User: The target is a glutaredoxin-like protein from Boreoeutheria: MLWFQGNSMQLAKHSFLLLLRNLSASKTALPVLTLFTKDPCPLCDEAKEVLEPYRNRFILQEVDITLPENSAWYDRYKFDIPVFHLNGQFLMMHRVNLSKLEKQLQKLEQQGAGG

The starting antibody Fv, numbered sequentially along each chain, is: VH: EVQLQESGPSLVKPSQTLSLTCSVTGDSITNGYWSWIRKFPGNKLEYMGYIFYNGKTFYHPSLKSRISITRDTSKNQHYLQLSSVTTEDTATYYCANSRLEYWGEGTLVTVSA VL: DIVLTQSPATLSVTPGDSVSLSCRASQSVVIALHWYQQKSHESPRLLIKYASRSVSGIPSRFSGSGSGTDFTLSINSVETEDFGMYFCQQSNELPYTFGGGTKLEIK

Predicted complex (target, then binder):
Amino acid sequence: MLWFQGNSMQLAKHSFLLLLRNLSASKTALPVLTLFTKDPCPLCDEAKEVLEPYRNRFILQEVDITLPENSAWYDRYKFDIPVFHLNGQFLMMHRVNLSKLEKQLQKLEQQGAGG
Amino acid sequence: EVQLQESGPSLVKPSQTLSLTCSVTGDSITNGYWSWIRKFPGNKLEYMGYIFYNGKTFYHPSLKSRISITRDTSKNQHYLQLSSVTTEDTATYYCANSRLEYWGEGTLVTVSA
Amino acid sequence: DIVLTQSPATLSVTPGDSVSLSCRASQSVVIALHWYQQKSHESPRLLIKYASRSVSGIPSRFSGSGSGTDFTLSINSVETEDFGMYFCQQSNELPYTFGGGTKLEIK
């Protein structure tokens, strides 16, 4: 399974992601931080505010779990949003953990710089 | 604007259960999570715990055996219960929102025989 | 638990002086460090969030700096209404913790 979990909701947004995929074939591509959210989600809004200083270190992808194509994500996460995946892997939920995010971003940036 | 107000008894005897109510206006308690904090004599602040919008709780490990945080979403209220109190639980008790930006006025609870 | 150590414990100043209050964390909190003021008979008031971010309605004489383990709250030209306690608080890990406070006395 590719890191595009919840693929059915992403069809309209995947034109943008295809452009990013072409860029990510180089070792300069930014990691994708996926925020599982809904409307309204005040904690998700709070989380985005916290992430603002880090926006140049990742691409933010928002997945609305209430859309019909995302029913699997809704079933999994409806009581735990905001939920974050980094490059398709679960990272954190309920709130932003800056120490965990910083550690993972540094790790990915060192791997890209080393390559 | 979010407003929070604590209410409950100001005097509790040792071994009893301290029970406080936080009433919230200007926001729904089904949004985010809602916290209790206390300030001891001598200006020490302790984060006691929260209730998340899904009903799950976090409790400070030192209080875990004695604390209960619950809610009534129809009244837009959340509640603190602290059992088996001693004089060391004498403090001003506050409720606050998830970012600890909006605080209630606080209520002094004295534990005394 | 992350221990926050504030210094000095008490700071006596004349209105118009500029002061700096220190908060040191026992381990990195990145920028998840917030500053509060508590005047007598009042609730804590958030002054600075995430180390250096301003809060709506707070006078511009309050500013914050630092990251990691060392943080500073600066008050430029202290006013008489600034008397009270100042606390730092970290939100990087649960349980959230507070510093022991700095008492600002105006003399």

Advisor: Every structure and effect on binding here comes from computation, not experiment.

User: Take H:K56Q and H:R99Y, with H: and L: marking the antibody's chains and target residues unprefixed. H:K56 in CDR-H2 pairs with D80, and H:R99 in CDR-H3 with E46 and E49. Is this variant predicted to outperform the start?

Advisor: Yes, by far, and it becomes the baseline. H:Y99 lies against L43 and E46, while H:Q56 grazes H94. Aromatic packing may outweigh the lost salt bridges, but neither swap is isolated.

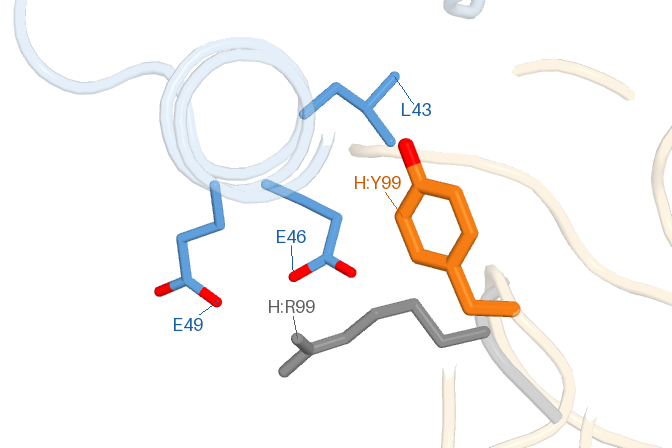
H:R99Y near L43, E46 and E49, with the old side chain gray, the new orange and the target blue. These views use one predicted model apiece and draw its polar contacts as dashes; only those that persist from model to model count as bonds in the text.

User: Next come H:F52W, H:Y53L, L:S28G and L:K49S. The CDR-H2 aromatics cover L43, H94 and F79, L:S28 skims S99, and framework L:K49 pairs with E46. Is predicted binding impaired?

Advisor: Yes, severely. The variant cannot be placed reliably on the target, so contacts offer no explanation.

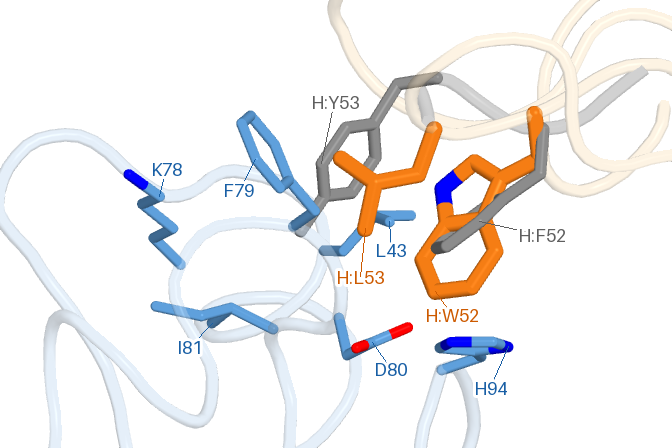
H:F52W and H:Y53L overlaid on the earlier pose, near L43, F79 and H94.

User: H:Y53 rests against L43 and F79 and hydrogen-bonds to the I81 backbone. Is the binder improved by H:Y53I?

Advisor: It appears not; predicted binding worsens. Isoleucine only brushes F79 and I81, and neighboring H:N54 loses its bond to the F79 backbone. Tyrosine's reach and hydroxyl probably both matter.

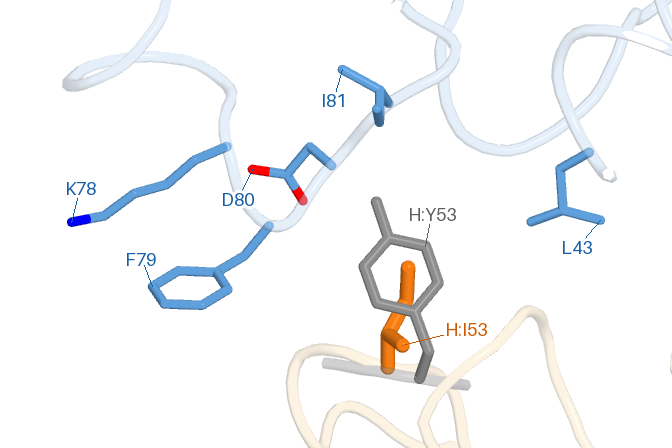
H:Y53I beside L43, F79 and I81.

User: L:S91 in CDR-L3 bonds to R95 through its backbone. Is the L:S91D variant expected to bind less well than the baseline?

Advisor: No, it is predicted to bind better and becomes the baseline. Aspartate keeps that bond and adds a salt bridge to R95, while H:Y33 and H:Y99 close around the arginine. Matching its positive charge likely organizes this patch.

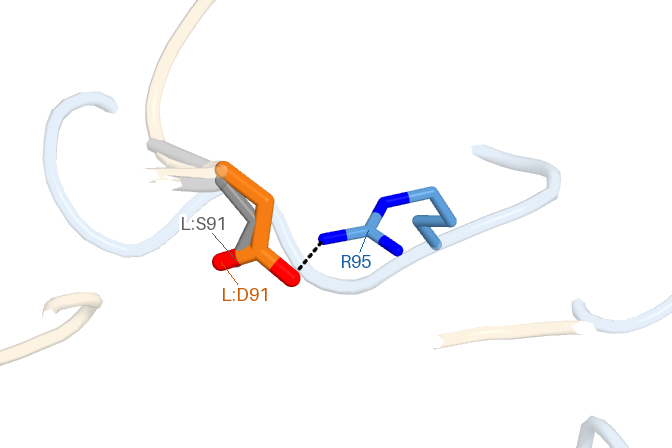
L:S91D beside R95.

User: H:Y33 in CDR-H1 contacts L43 and bonds to R95, while H:S98 in CDR-H3 grazes L43. Do H:Y33N and H:S98R tighten or loosen the modelled complex?

Advisor: They loosen it greatly. Asparagine hardly reaches L43, and the new arginine just meets R95. Losing the ring or bringing like charges together could each be responsible.

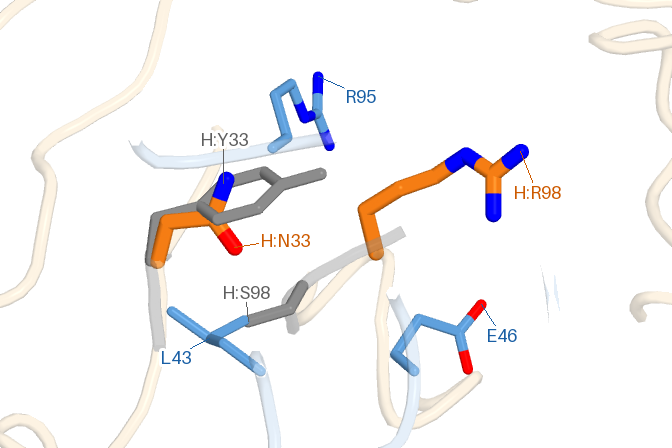
H:Y33N and H:S98R near L43, E46 and R95.

User: H:G32 in CDR-H1 skims L43, and H:F52 covers L43 and H94. In CDR-L2, L:Y50 sits against V50 and L:R53 brushes E49 and P53. Do H:G32R, H:F52S, L:Y50T and L:R53K strengthen predicted binding?

Advisor: No, it gets much weaker. H:R32 gains a salt bridge to E46, but H:S52 loses contact, and L:T50 and L:K53 touch only lightly. The new charge pair probably cannot replace the aromatic packing.

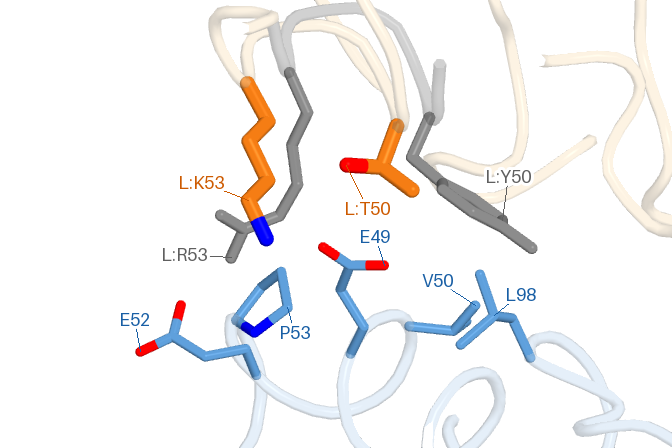
L:R53K and L:Y50T near E49, V50 and P53.

User: H:Y99 lies against E46 and R95, and L:D91 pairs with R95. Is a variant with H:Y99L and L:D91S predicted to outperform the baseline?

Advisor: No, it underperforms badly. Leucine keeps only E46, serine cannot form the salt bridge, and H:Y33 also leaves R95. Stripping away the arginine's partners likely explains the loss.

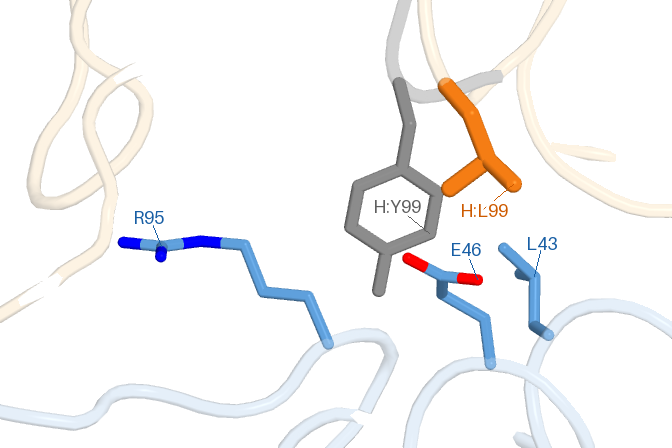
H:Y99L near L43, E46 and R95.

User: L:N92 in CDR-L3 hydrogen-bonds to S99. Is predicted binding impaired by L:N92D?

Advisor: No, it's preserved, and the baseline stays. The similarly shaped aspartate bonds to both the side chain and backbone of S99, with no evident net benefit.

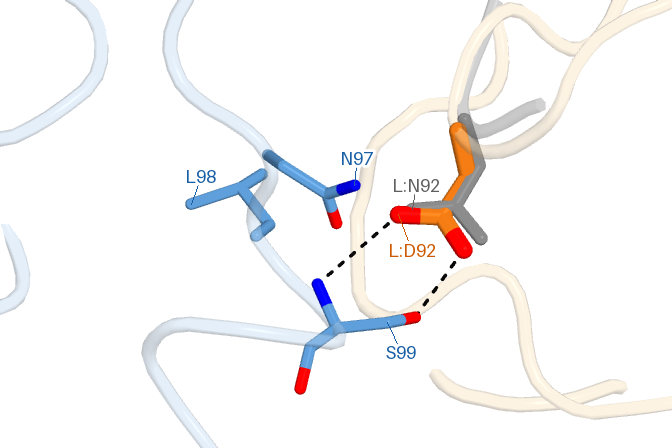
L:N92D beside N97, L98 and S99.

User: Consider H:G32D, H:Y53R, L:V30G and L:N92D. H:G32 skims L43, H:Y53 spans L43, F79 and I81, L:V30 in CDR-L1 meets L98 and S99, and L:N92 bonds to S99. Is the binder improved?

Advisor: It appears not; predicted binding worsens. H:R53 retains only L43 and L:G30 loses contact, while the aspartates behave much like the residues they replace. Lost packing in either chain is the likely cost.

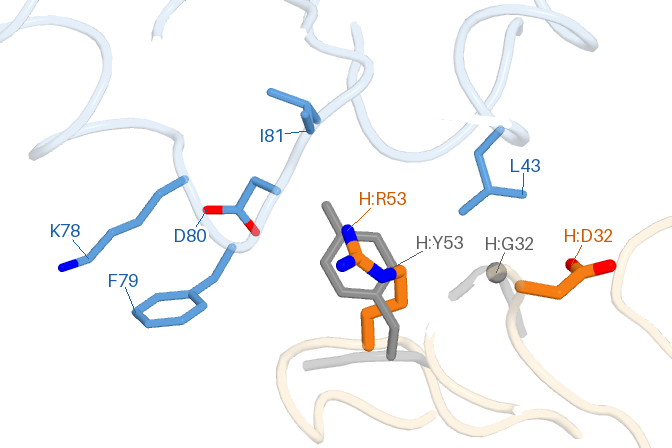
H:Y53R and H:G32D near L43, F79 and I81.

User: H:Y99R restores the original arginine where tyrosine contacts E46 and R95. Is this variant expected to bind less well than the baseline?

Advisor: Yes, less well in the model. Arginine touches E46 without a salt bridge, and both it and H:Y33 lose R95. In this setting, the ring seems better at holding R95.

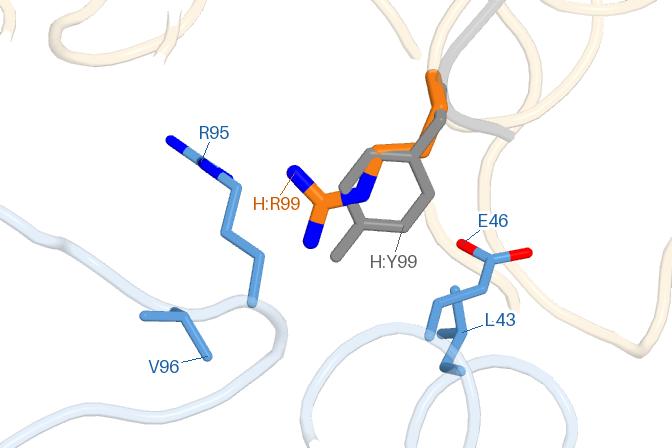
H:Y99R near E46 and R95.

User: Now take H:Y53R, H:G55D, H:Y99S and L:N92D. H:Y53 covers L43, F79 and I81, H:G55 in CDR-H2 has no lasting contact, H:Y99 meets E46 and R95, and L:N92 bonds to S99. Does the modelled complex tighten or loosen?

Advisor: It loosens sharply. H:R53 holds only I81, H:D55 and H:S99 stay clear of the target, and L:D92 keeps S99. H:Y33 also loses L43 and R95, so removing both tyrosines may unsettle the heavy chain's fit.

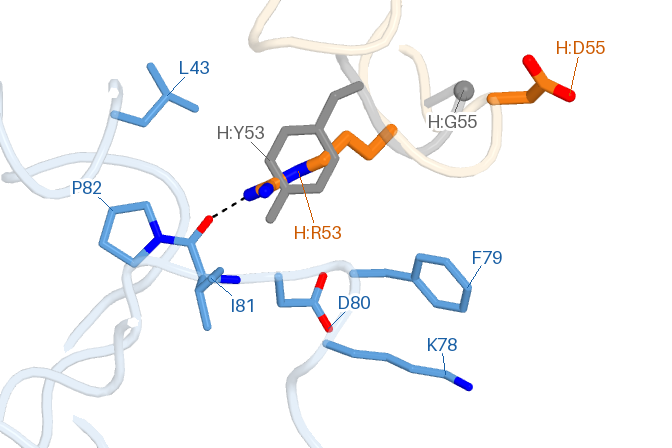
H:Y53R and H:G55D near F79, D80 and I81.

User: Does H:Y99S alone, removing the ring from E46 and R95, strengthen predicted binding?

Advisor: No, it gets weaker. Serine just brushes E46 and is probably too small to fill the space.

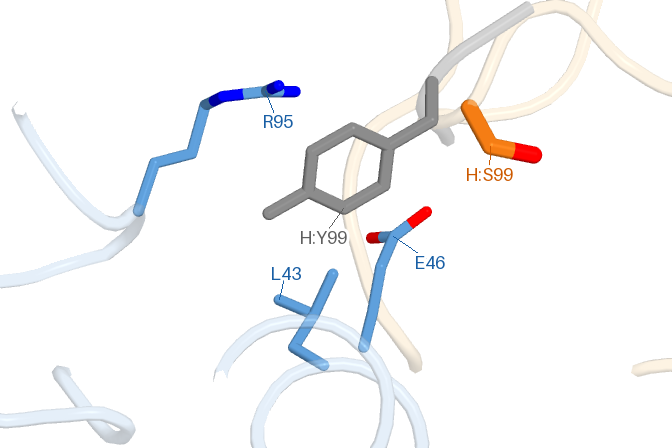
H:Y99S near L43, E46 and R95.

User: Consider H:Y33F, H:Y99R, L:I31Q and L:N92D. H:Y33 contacts L43 and R95, H:Y99 contacts E46 and R95, L:I31 in CDR-L1 meets L98, and L:N92 bonds to S99. Is this variant predicted to outperform the baseline?

Advisor: Yes, it outperforms and becomes the baseline. H:F33 lies against H94 and R95, H:R99 now pairs with E49, L:Q31 hydrogen-bonds to Y54, and L:D92 bonds to N97 and S99. Alone, H:Y99R hurts and L:N92D is neutral, so the gain presumably comes from the other swaps or the combination.

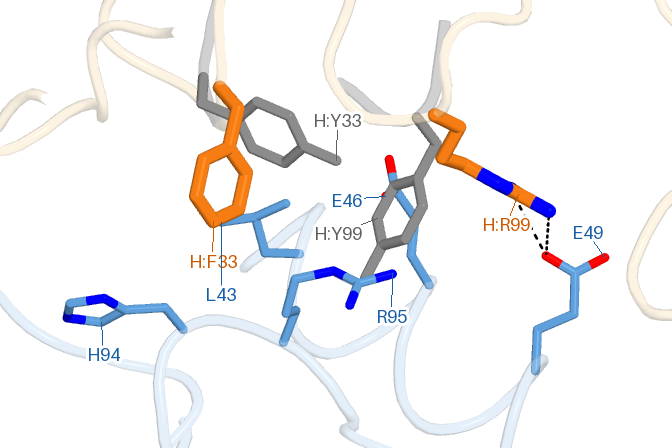
H:Y33F and H:Y99R near E46, E49, H94 and R95.

User: H:R99 pairs with E49, L:Q31 bonds to Y54, L:D91 pairs with R95, and L:D92 bonds to N97 and S99. Is predicted binding impaired by H:R99K, L:Q31F, L:D91W and L:D92G?

Advisor: Yes, heavily. The new rings reach V50 and L98, with L:F31 also covering P53 and Y54, but those salt bridges and hydrogen bonds disappear. Added hydrophobic contact apparently cannot compensate.

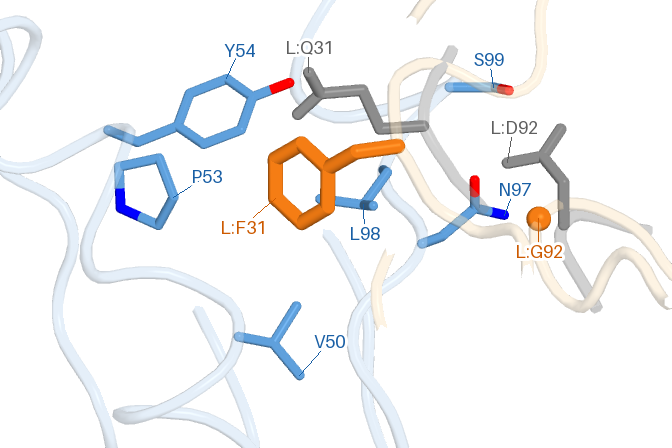
L:Q31F and L:D92G near Y54, N97, L98 and S99.

User: Take H:Q56K, L:V30A, L:Q31I and L:D92N. H:Q56 grazes H94, L:V30 meets L98, S99 and E102, L:Q31 bonds to Y54, and L:D92 to N97 and S99. Is the binder improved?

Advisor: It appears not; predicted binding worsens greatly. H:K56 finds no partner, L:A30 and L:I31 contact only L98, and L:N92 keeps S99 but loses N97. A looser CDR-L1 fit may contribute, though no swap is isolated.

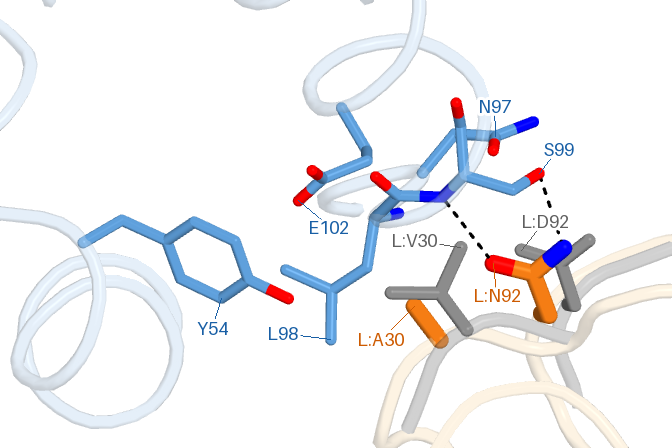
L:D92N and L:V30A near N97, L98, S99 and E102.

User: H:N54 in CDR-H2 bonds to D80 and the F79 backbone, while L:V30 nestles against L98, S99 and E102. With H:N54L and L:V30F, is the variant expected to bind less well than the baseline?

Advisor: Yes, far less well, and no dependable pose emerges. Leucine's side chain cannot hydrogen-bond and phenylalanine might crowd the site, but without contacts these remain guesses.

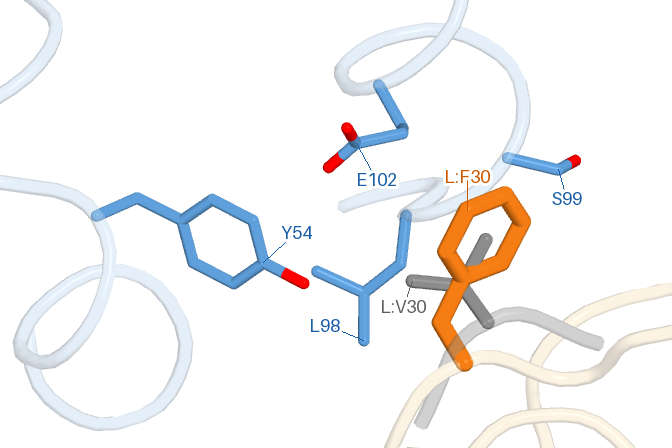
L:V30F near L98, S99 and E102.

User: Which design is best overall, and what does this target want?

Advisor: The best carries H:Y33F, H:K56Q, L:I31Q, L:S91D and L:N92D, with H:R99 restored. It has a confident pose and is predicted to bind far better than the start: VH: EVQLQESGPSLVKPSQTLSLTCSVTGDSITNGFWSWIRKFPGNKLEYMGYIFYNGQTFYHPSLKSRISITRDTSKNQHYLQLSSVTTEDTATYYCANSRLEYWGEGTLVTVSA VL: DIVLTQSPATLSVTPGDSVSLSCRASQSVVQALHWYQQKSHESPRLLIKYASRSVSGIPSRFSGSGSGTDFTLSINSVETEDFGMYFCQQDDELPYTFGGGTKLEIK

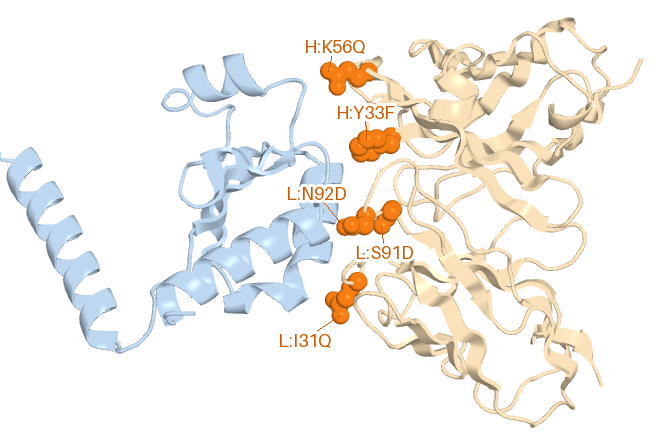
The final complex, target pale blue and binder pale orange, with side chains that differ from the start as orange spheres.

Most clearly, the predictions favor aspartate at L:91 to pair with R95, and tyrosine at H:53 to cover L43, F79 and I81. At H:99, tyrosine beats serine and arginine in single swaps, though arginine suits the best combination, where it reaches E49.

Grouped swaps more tentatively support rings at H:33, H:52 and L:50 around R95, H94, L43 and V50, asparagine at H:54 for F79 and D80, valine at L:30 against L98, and glutamine at L:31 for Y54. Either asparagine or aspartate at L:92 can bond to S99.

The predictions argue against replacing the interface's aromatic rings with small side chains, leaving R95 without its acidic partner, or trading the light chain's polar bonds for hydrophobic bulk.